Tuning a minibinder against a single-stranded DNA-binding protein

The target is a single-stranded DNA-binding protein from Actinomycetota, possibly one domain of it. The site lies mostly on its strands and mixes exposed aromatic and aliphatic side chains with charged ones.

Target sequence: MTSKNTPSKSKDKKRDQTQDQIDLSLNDVLLRGRVSAPATVKELPSGDKVVEFRLIITRTDRDGVDTLDIAAWSAKSRKTALSLKGDEWVEISGSVHRRFWQAPTGLASRWQVEALEISRL

Starting design, an 88-residue minibinder: NALLELRELIEEFINTVYAEFGYPAPPQKEKESFELFLKALETGNPEELRKFLKSKNAKKEFIETFFKLWEERKPELKKKYEEYKKEQ

Structure prediction before any mutation:
Amino acid sequence: MTSKNTPSKSKDKKRDQTQDQIDLSLNDVLLRGRVSAPATVKELPSGDKVVEFRLIITRTDRDGVDTLDIAAWSAKSRKTALSLKGDEWVEISGSVHRRFWQAPTGLASRWQVEALEISRL
Amino acid sequence: NALLELRELIEEFINTVYAEFGYPAPPQKEKESFELFLKALETGNPEELRKFLKSKNAKKEFIETFFKLWEERKPELKKKYEEYKKEQ
Repeated sequence: MTSKNTPSKSKDKKRDQTQDQIDLSLNDVLLRGRVSAPATVKELPSGDKVVEFRLIITRTDRDGVDTLDIAAWSAKSRKTALSLKGDEWVEISGSVHRRFWQAPTGLASRWQVEALEISRL
Repeated sequence: NALLELRELIEEFINTVYAEFGYPAPPQKEKESFELFLKALETGNPEELRKFLKSKNAKKEFIETFFKLWEERKPELKKKYEEYKKEQ
């Protein structure tokens, strides 16, 4: 909430100054790993299609692997994703997103990587 | 700001519709779908939004669920829309 600076100066034309601020956000991931299993195609009831698979990435600073959920929504990325075999090495560029929805147990969420480009290595 | 909160609420609503079928929602990057949602809230008449969903070959069950949940959540959505309008 507005904590302490509520003085009359907030009524000044500070709106013009806020237009000079630059949005510094970046959501850009680059991943290299192996495909866990052949991708699956899902046709959503909305008419949209998505291709999903899991990417396995060996950790460099600790034991074990990270298993990440990958979704391909564009026609190009879906075609590439469908051609992938299990254990194949790929590079993925894209973005990571958290989705929220109402579930019977309350507000739920899940993380997923959206592939922009998928390249075989 | 009120626009951001409205966008987040609409996205949550859409995600909730897809979750009824066990799916994640597609990326909501289309300006047309957001604008049609706003028009439905402004006018109280969602028929252009319904026609849009039909034009995307959405299944009948999806469209029915979408508008069932729309009616349940319309008071909340409209309240947030009115907050956004005050800031225009």

All structures and binding effects described here are computed predictions, not laboratory measurements.

At the start, the binder's first helix lies against target residues F100, W101, Q102 and L107. The loop after that helix reaches the target's L44, W73, R99 and E114. The target's turn at P45 and S46 is held by binder residues Y18, F21, Y23, A58, K59 and F62. Each variant is made from the incumbent, meaning the best design so far, and compared with it.

The first variant combines A58M, in a binder loop, with F62Y, in the fourth helix. A58 rests against the target's S46, and F62 against P45 and S46. In predicted binding, this variant falls far short of the incumbent. It has no reliable placement on the target. Both side chains grow, so crowding at the turn is plausible, but neither change can be singled out.

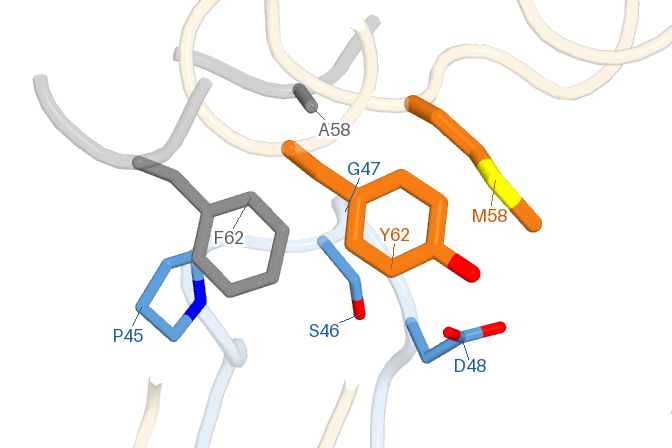
A58M and F62Y near target residues P45 to D48, with old side chains in gray, new ones in orange and the target's in blue. Each close-up shows one of several predicted models, with close polar atoms joined by dashes; a bond that most other predictions lack is treated as absent in the text.

Next come P24K and F62K. The binder's loop residue P24 only grazes the target's L44, E52, W73, R99 and Q112, while F62 covers the turn. Applied to this binder, the pair is predicted to be very detrimental. No clear binding arrangement emerges. Lysine may be a poor cover for the target's nonpolar P45, and losing a proline may loosen the binder's loop.

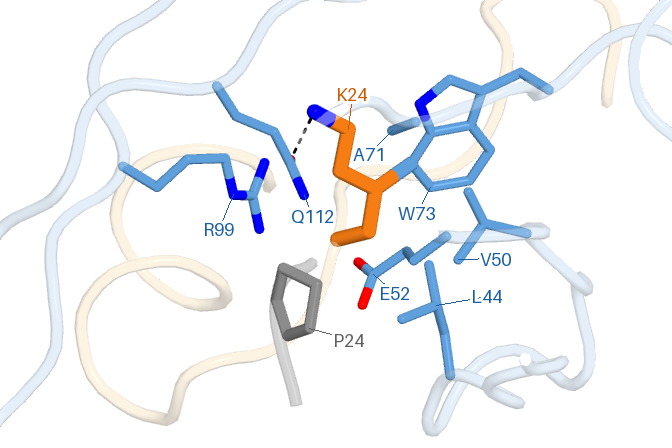
P24K among target residues L44, E52, W73, R99 and Q112.

F62L, made alone, replaces the ring against the target's P45 and S46 with a branched hydrophobic side chain. The computed verdict is greatly reduced binding. The binder's position becomes uncertain, which suggests that hydrophobicity is not enough here. Aromatic faces stack well on proline rings, and leucine has no such face.

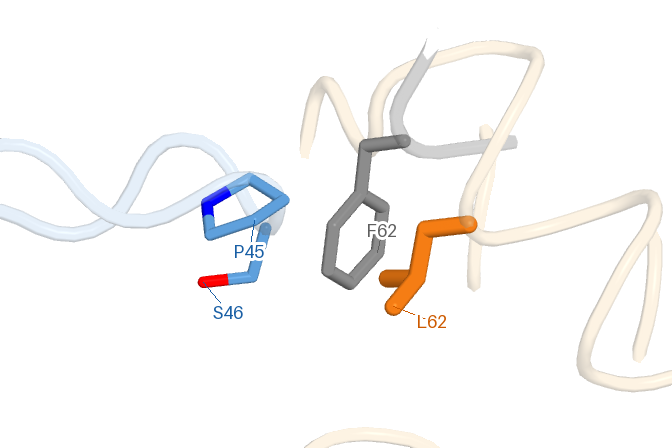
F62L beside the target's P45 and S46.

P26E and F62H change a loop proline that lies against the target's L44, D48 and W73, together with the ring at the turn. The predicted effect is strongly unfavorable, and the complex is too uncertain to inspect. Glutamate might be repelled by the target's D48, and histidine is smaller and more polar than phenylalanine, so either could contribute.

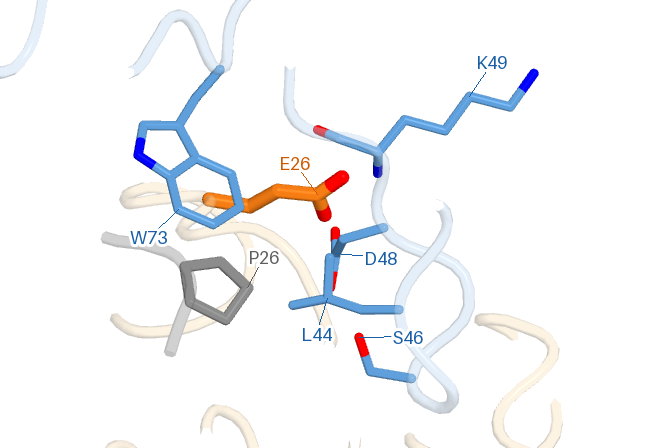
P26E laid onto the earlier design's pose, near the target's L44, D48 and W73.

Y23A trims a loop tyrosine that contacts the target's K42, L44 and P45. This variant is predicted to underperform the incumbent. It cannot be placed with confidence, probably because a methyl group cannot cover the surface that the ring does.

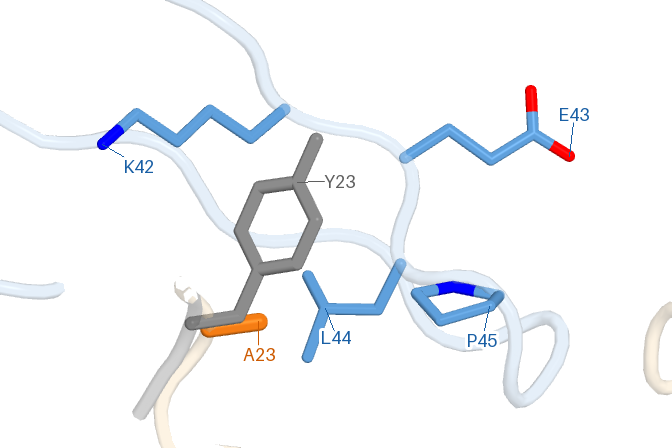
Y23A laid onto the earlier design's pose, beside the target's K42, L44 and P45.

T16E changes a first-helix threonine that hydrogen bonds to the backbone of the target's Q102. The change is expected to be neutral for binding, and it is not kept. E16 makes no lasting contact, and the binder shifts. Its N15 leaves the target's F100 and W101, and its Y18 loses a hydrogen bond to S46. In exchange, Y18 meets the target's D48, while the binder's G22 backbone and Y23 hydrogen bond to the target's R99 and K42, respectively. Gains and losses appear to cancel.

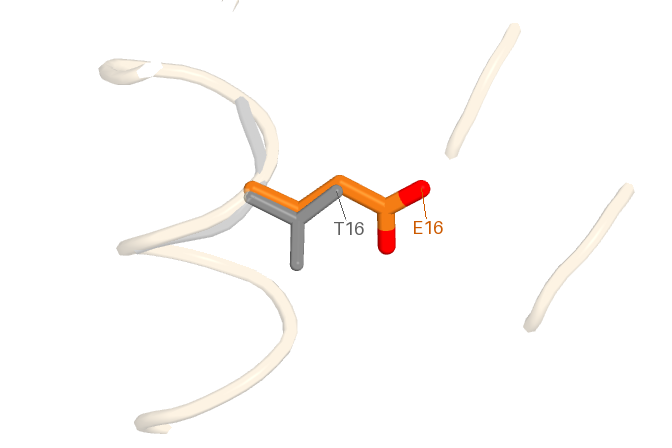
T16E, with the old binder laid onto the new pose and no target residue close enough to draw.

P27V and K29N alter a loop proline resting on the target's W73 and E114, and a second-helix lysine with no stable target contact. The modelled verdict is reduced binding, with no dependable geometry for the complex. Losing proline's rigidity and its fit against tryptophan is a reasonable explanation, although K29N may share the responsibility.

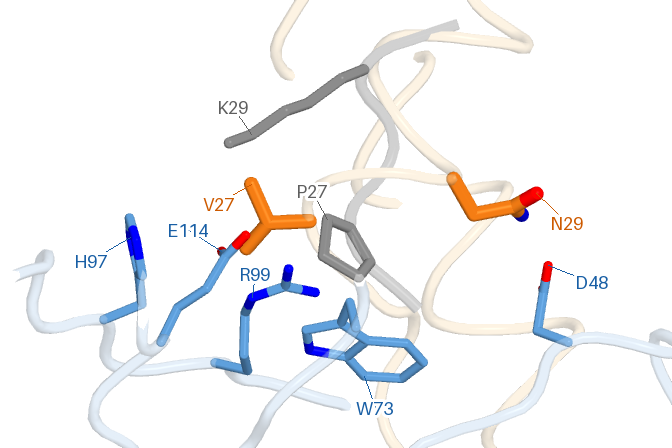
P27V and K29N near the target's D48, W73, R99 and E114.

Y23H puts a smaller, more polar ring where tyrosine meets the target's K42, L44 and P45. Its predicted effect is neutral, so tyrosine stays. The binder shifts, bringing H23 against the target's L44 and R99. Binder P24 also meets R99, and binder K29 forms a salt bridge with the target's D48, but N15 and T16 lose their hydrogen bonds to the target backbone. Set beside the alanine result, this suggests that position 23 benefits from a ring.

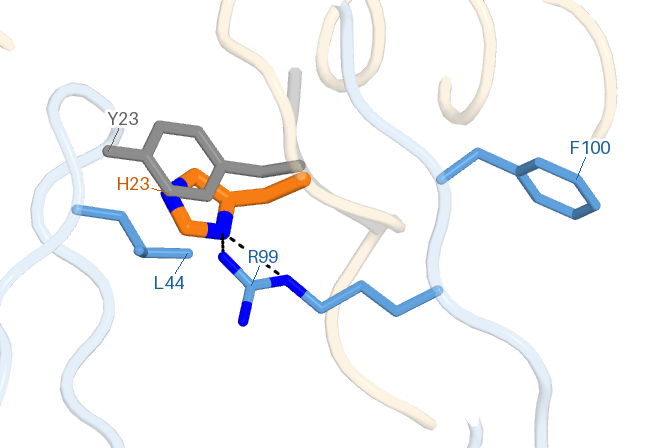
Y23H near the target's L44, R99 and F100, with the old binder laid onto the new pose.

F62V places a short, branched side chain where phenylalanine covers the target's P45 and S46. Its computed binding trails the incumbent's by a wide margin. As with leucine, no convincing complex forms, strengthening the inference that the turn needs a broad, flat partner.

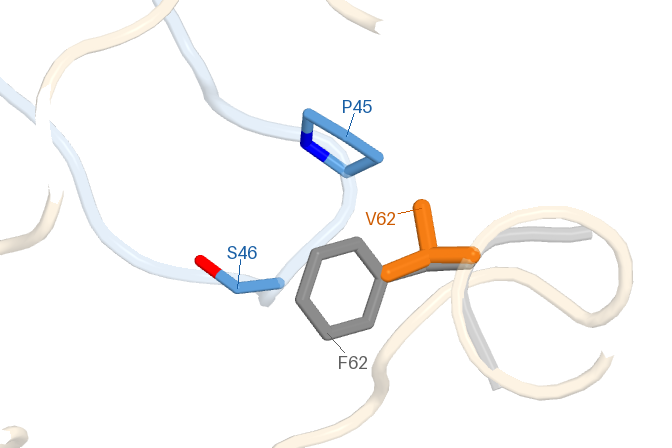
F62V laid onto the earlier design's pose, beside the target's P45 and S46.

E12D and F21S shorten two side chains on the first helix. E12 hydrogen bonds to the target's Q102 and touches L107, while F21 leans on the target's P45. Together they are predicted to be highly detrimental, and the binder's placement is unresolved. Aspartate may lack reach, and serine removes a ring from beside P45, but their effects cannot be separated.

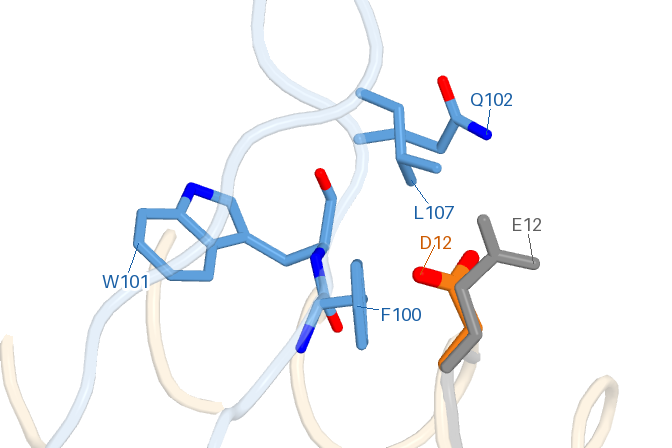
E12D laid onto the earlier design's pose, near the target's F100, W101, Q102 and L107.

E12L and K29R make the position beside the target's Q102 and L107 nonpolar and exchange the noncontacting lysine for arginine. The predicted verdict is improved binding, and this variant replaces the starting design as the incumbent. L12 gives up the hydrogen bond but settles against the target's F100, W101 and Q102, while R29 finds no regular partner. Leucine's match to this aromatic patch is a likely reason, though neither change is tested alone.

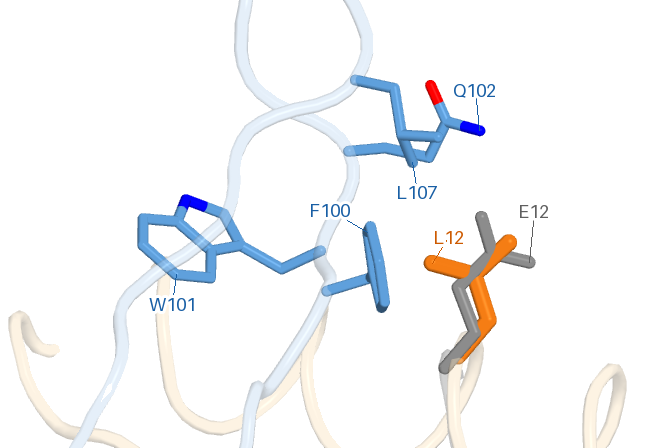
E12L beside the target's F100, W101, Q102 and L107.

Y23F and F62T remove the hydroxyl from the ring beside the target's K42, L44 and P45, and put threonine in place of the ring on P45 and S46. The expected effect is very unfavorable, with no trustworthy placement. The earlier results at position 62 make threonine the main suspect, and the effect of Y23F alone remains unknown.

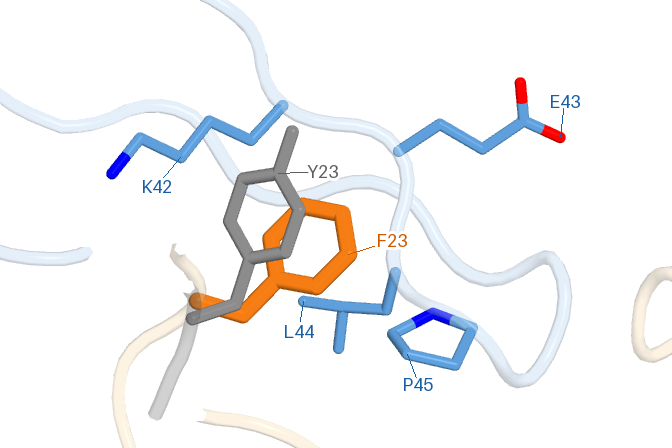
Y23F beside the target's K42, L44 and P45.

Q28R changes a second-helix glutamine that only brushes the target's W73 and E114. Its predicted binding parallels the incumbent's, and the change is dropped. R28 does form a salt bridge with E114. Exposed ion pairs often gain little over the same charges surrounded by water, which may be the case here.

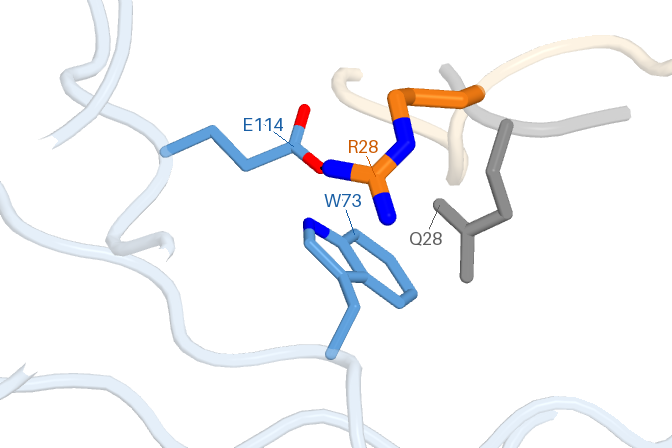
Q28R near the target's W73 and E114.

P24Y changes a loop proline that, in the incumbent, makes only glancing contact with the target's R99 and R110. Applied to this binder, it is predicted to be beneficial, and it is carried forward. Y24 lies against the target's R99, W101, R110 and Q112. The larger ring probably fills space that proline leaves open, and aromatic rings pair well with both arginine and tryptophan.

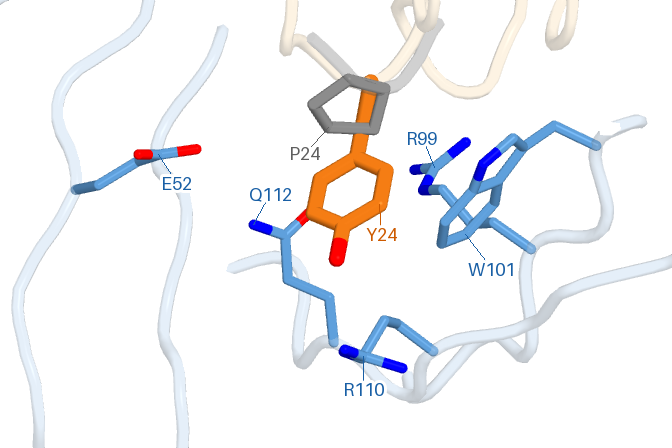
P24Y among the target's R99, W101, R110 and Q112.

K54E reverses a charge on the third helix, at a position with no persistent target contact. The computed verdict is essentially unchanged binding, so lysine remains. E54 also stays clear of the target, and a contact between the binder's R73 and the target's Q102 disappears at no evident cost.

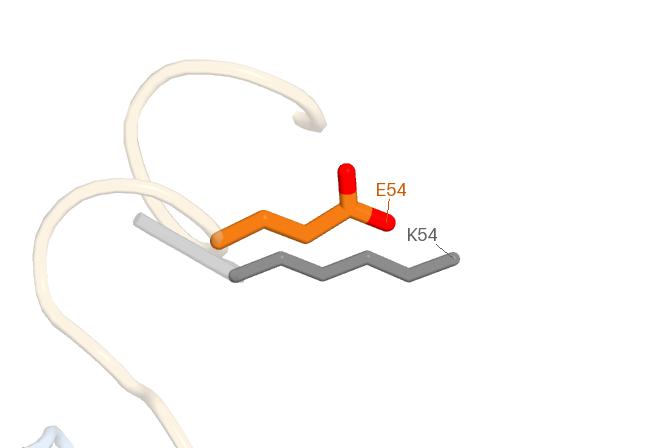
K54E, with no target residue close enough to draw.

E30V replaces a second-helix glutamate that likewise has no regular partner on the target. The predicted effect is favorable, and the variant becomes the incumbent. V30 does not engage the target either, and the binder's N15 loses its hydrogen bond to the backbone of the target's F100. The contacts do not explain this gain.

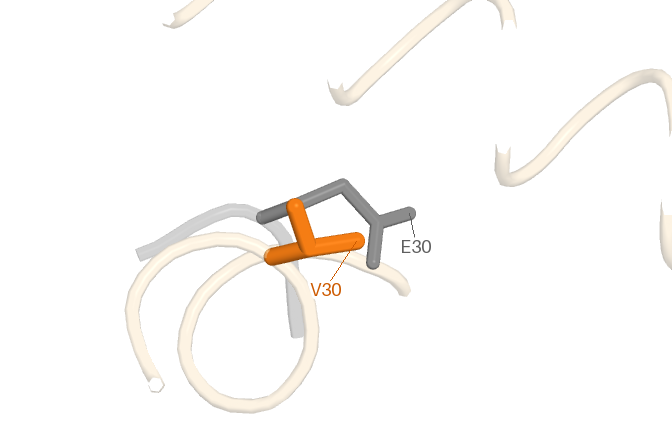
E30V, with no target residue near enough to show.

I14L and R73F change a first-helix isoleucine that does not engage the target and a fourth-helix arginine that skims the target's Q102. This variant is predicted to outperform the incumbent, and both changes are kept. L14 remains off the interface and F73 still only skims Q102, but the binder's N15 regains its hydrogen bond to the target's F100 backbone and rests against W101. The pair may seat the first helix better, though neither change can take the credit alone.

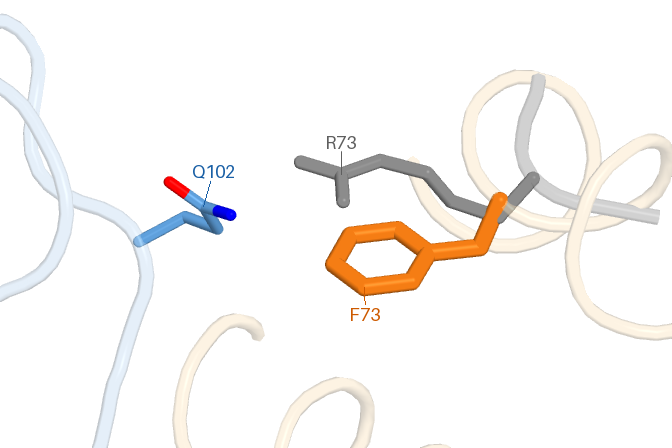
The binder's R73F near the target's Q102.

The best design overall carries E12L, I14L, P24Y, K29R, E30V and R73F. Its predicted binding is far better than the starting design's, and its interface is modelled with confidence.

Final sequence: NALLELRELIELFLNTVYAEFGYYAPPQRVKESFELFLKALETGNPEELRKFLKSKNAKKEFIETFFKLWEEFKPELKKKYEEYKKEQ

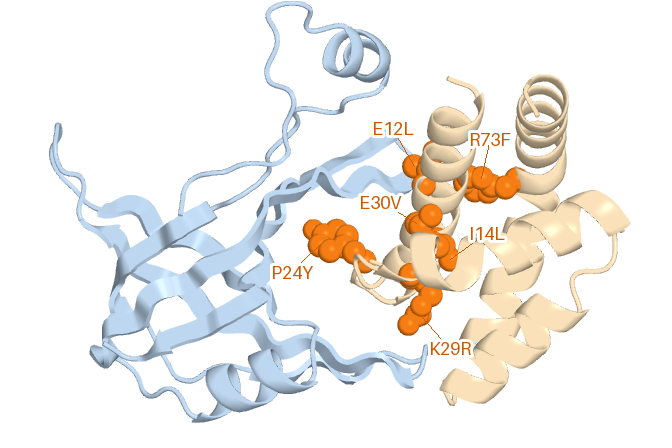
The final complex, with the target in pale blue, the binder in pale orange and side chains that differ from the start as orange spheres.

The predictions favor a binder that surrounds the target's P45 and S46 with aromatic rings, supplied by Y18, F21 and F62, and that bonds to the P45 backbone through the backbone of binder K59. Phenylalanine at 62 is the clearest preference, since leucine and valine each cause a large predicted loss, as does every paired change involving that position.

Along the target's F100 to Q102, the favored design presents a nonpolar L12 and a small A19, with N15 and T16 hydrogen bonding to the target backbone. In the binder's loop, the predictions favor a ring at 23 and tyrosine at 24, beside the target's R99, W101 and R110. In the final model, binder Y23 hydrogen bonds to the target's E52 and Q112, binder P26 and P27 rest on the target's W73, and binder R29 pairs with the target's D48.

The predictions argue against replacing the binder's F62 or stripping the ring from Y23. Less firmly, because these changes come only in pairs, they also discourage shrinking F21 or replacing P26 and P27. An added salt bridge brings no clear benefit by itself, so the better prospect is close nonpolar and aromatic packing, supported by hydrogen bonds to the target's backbone.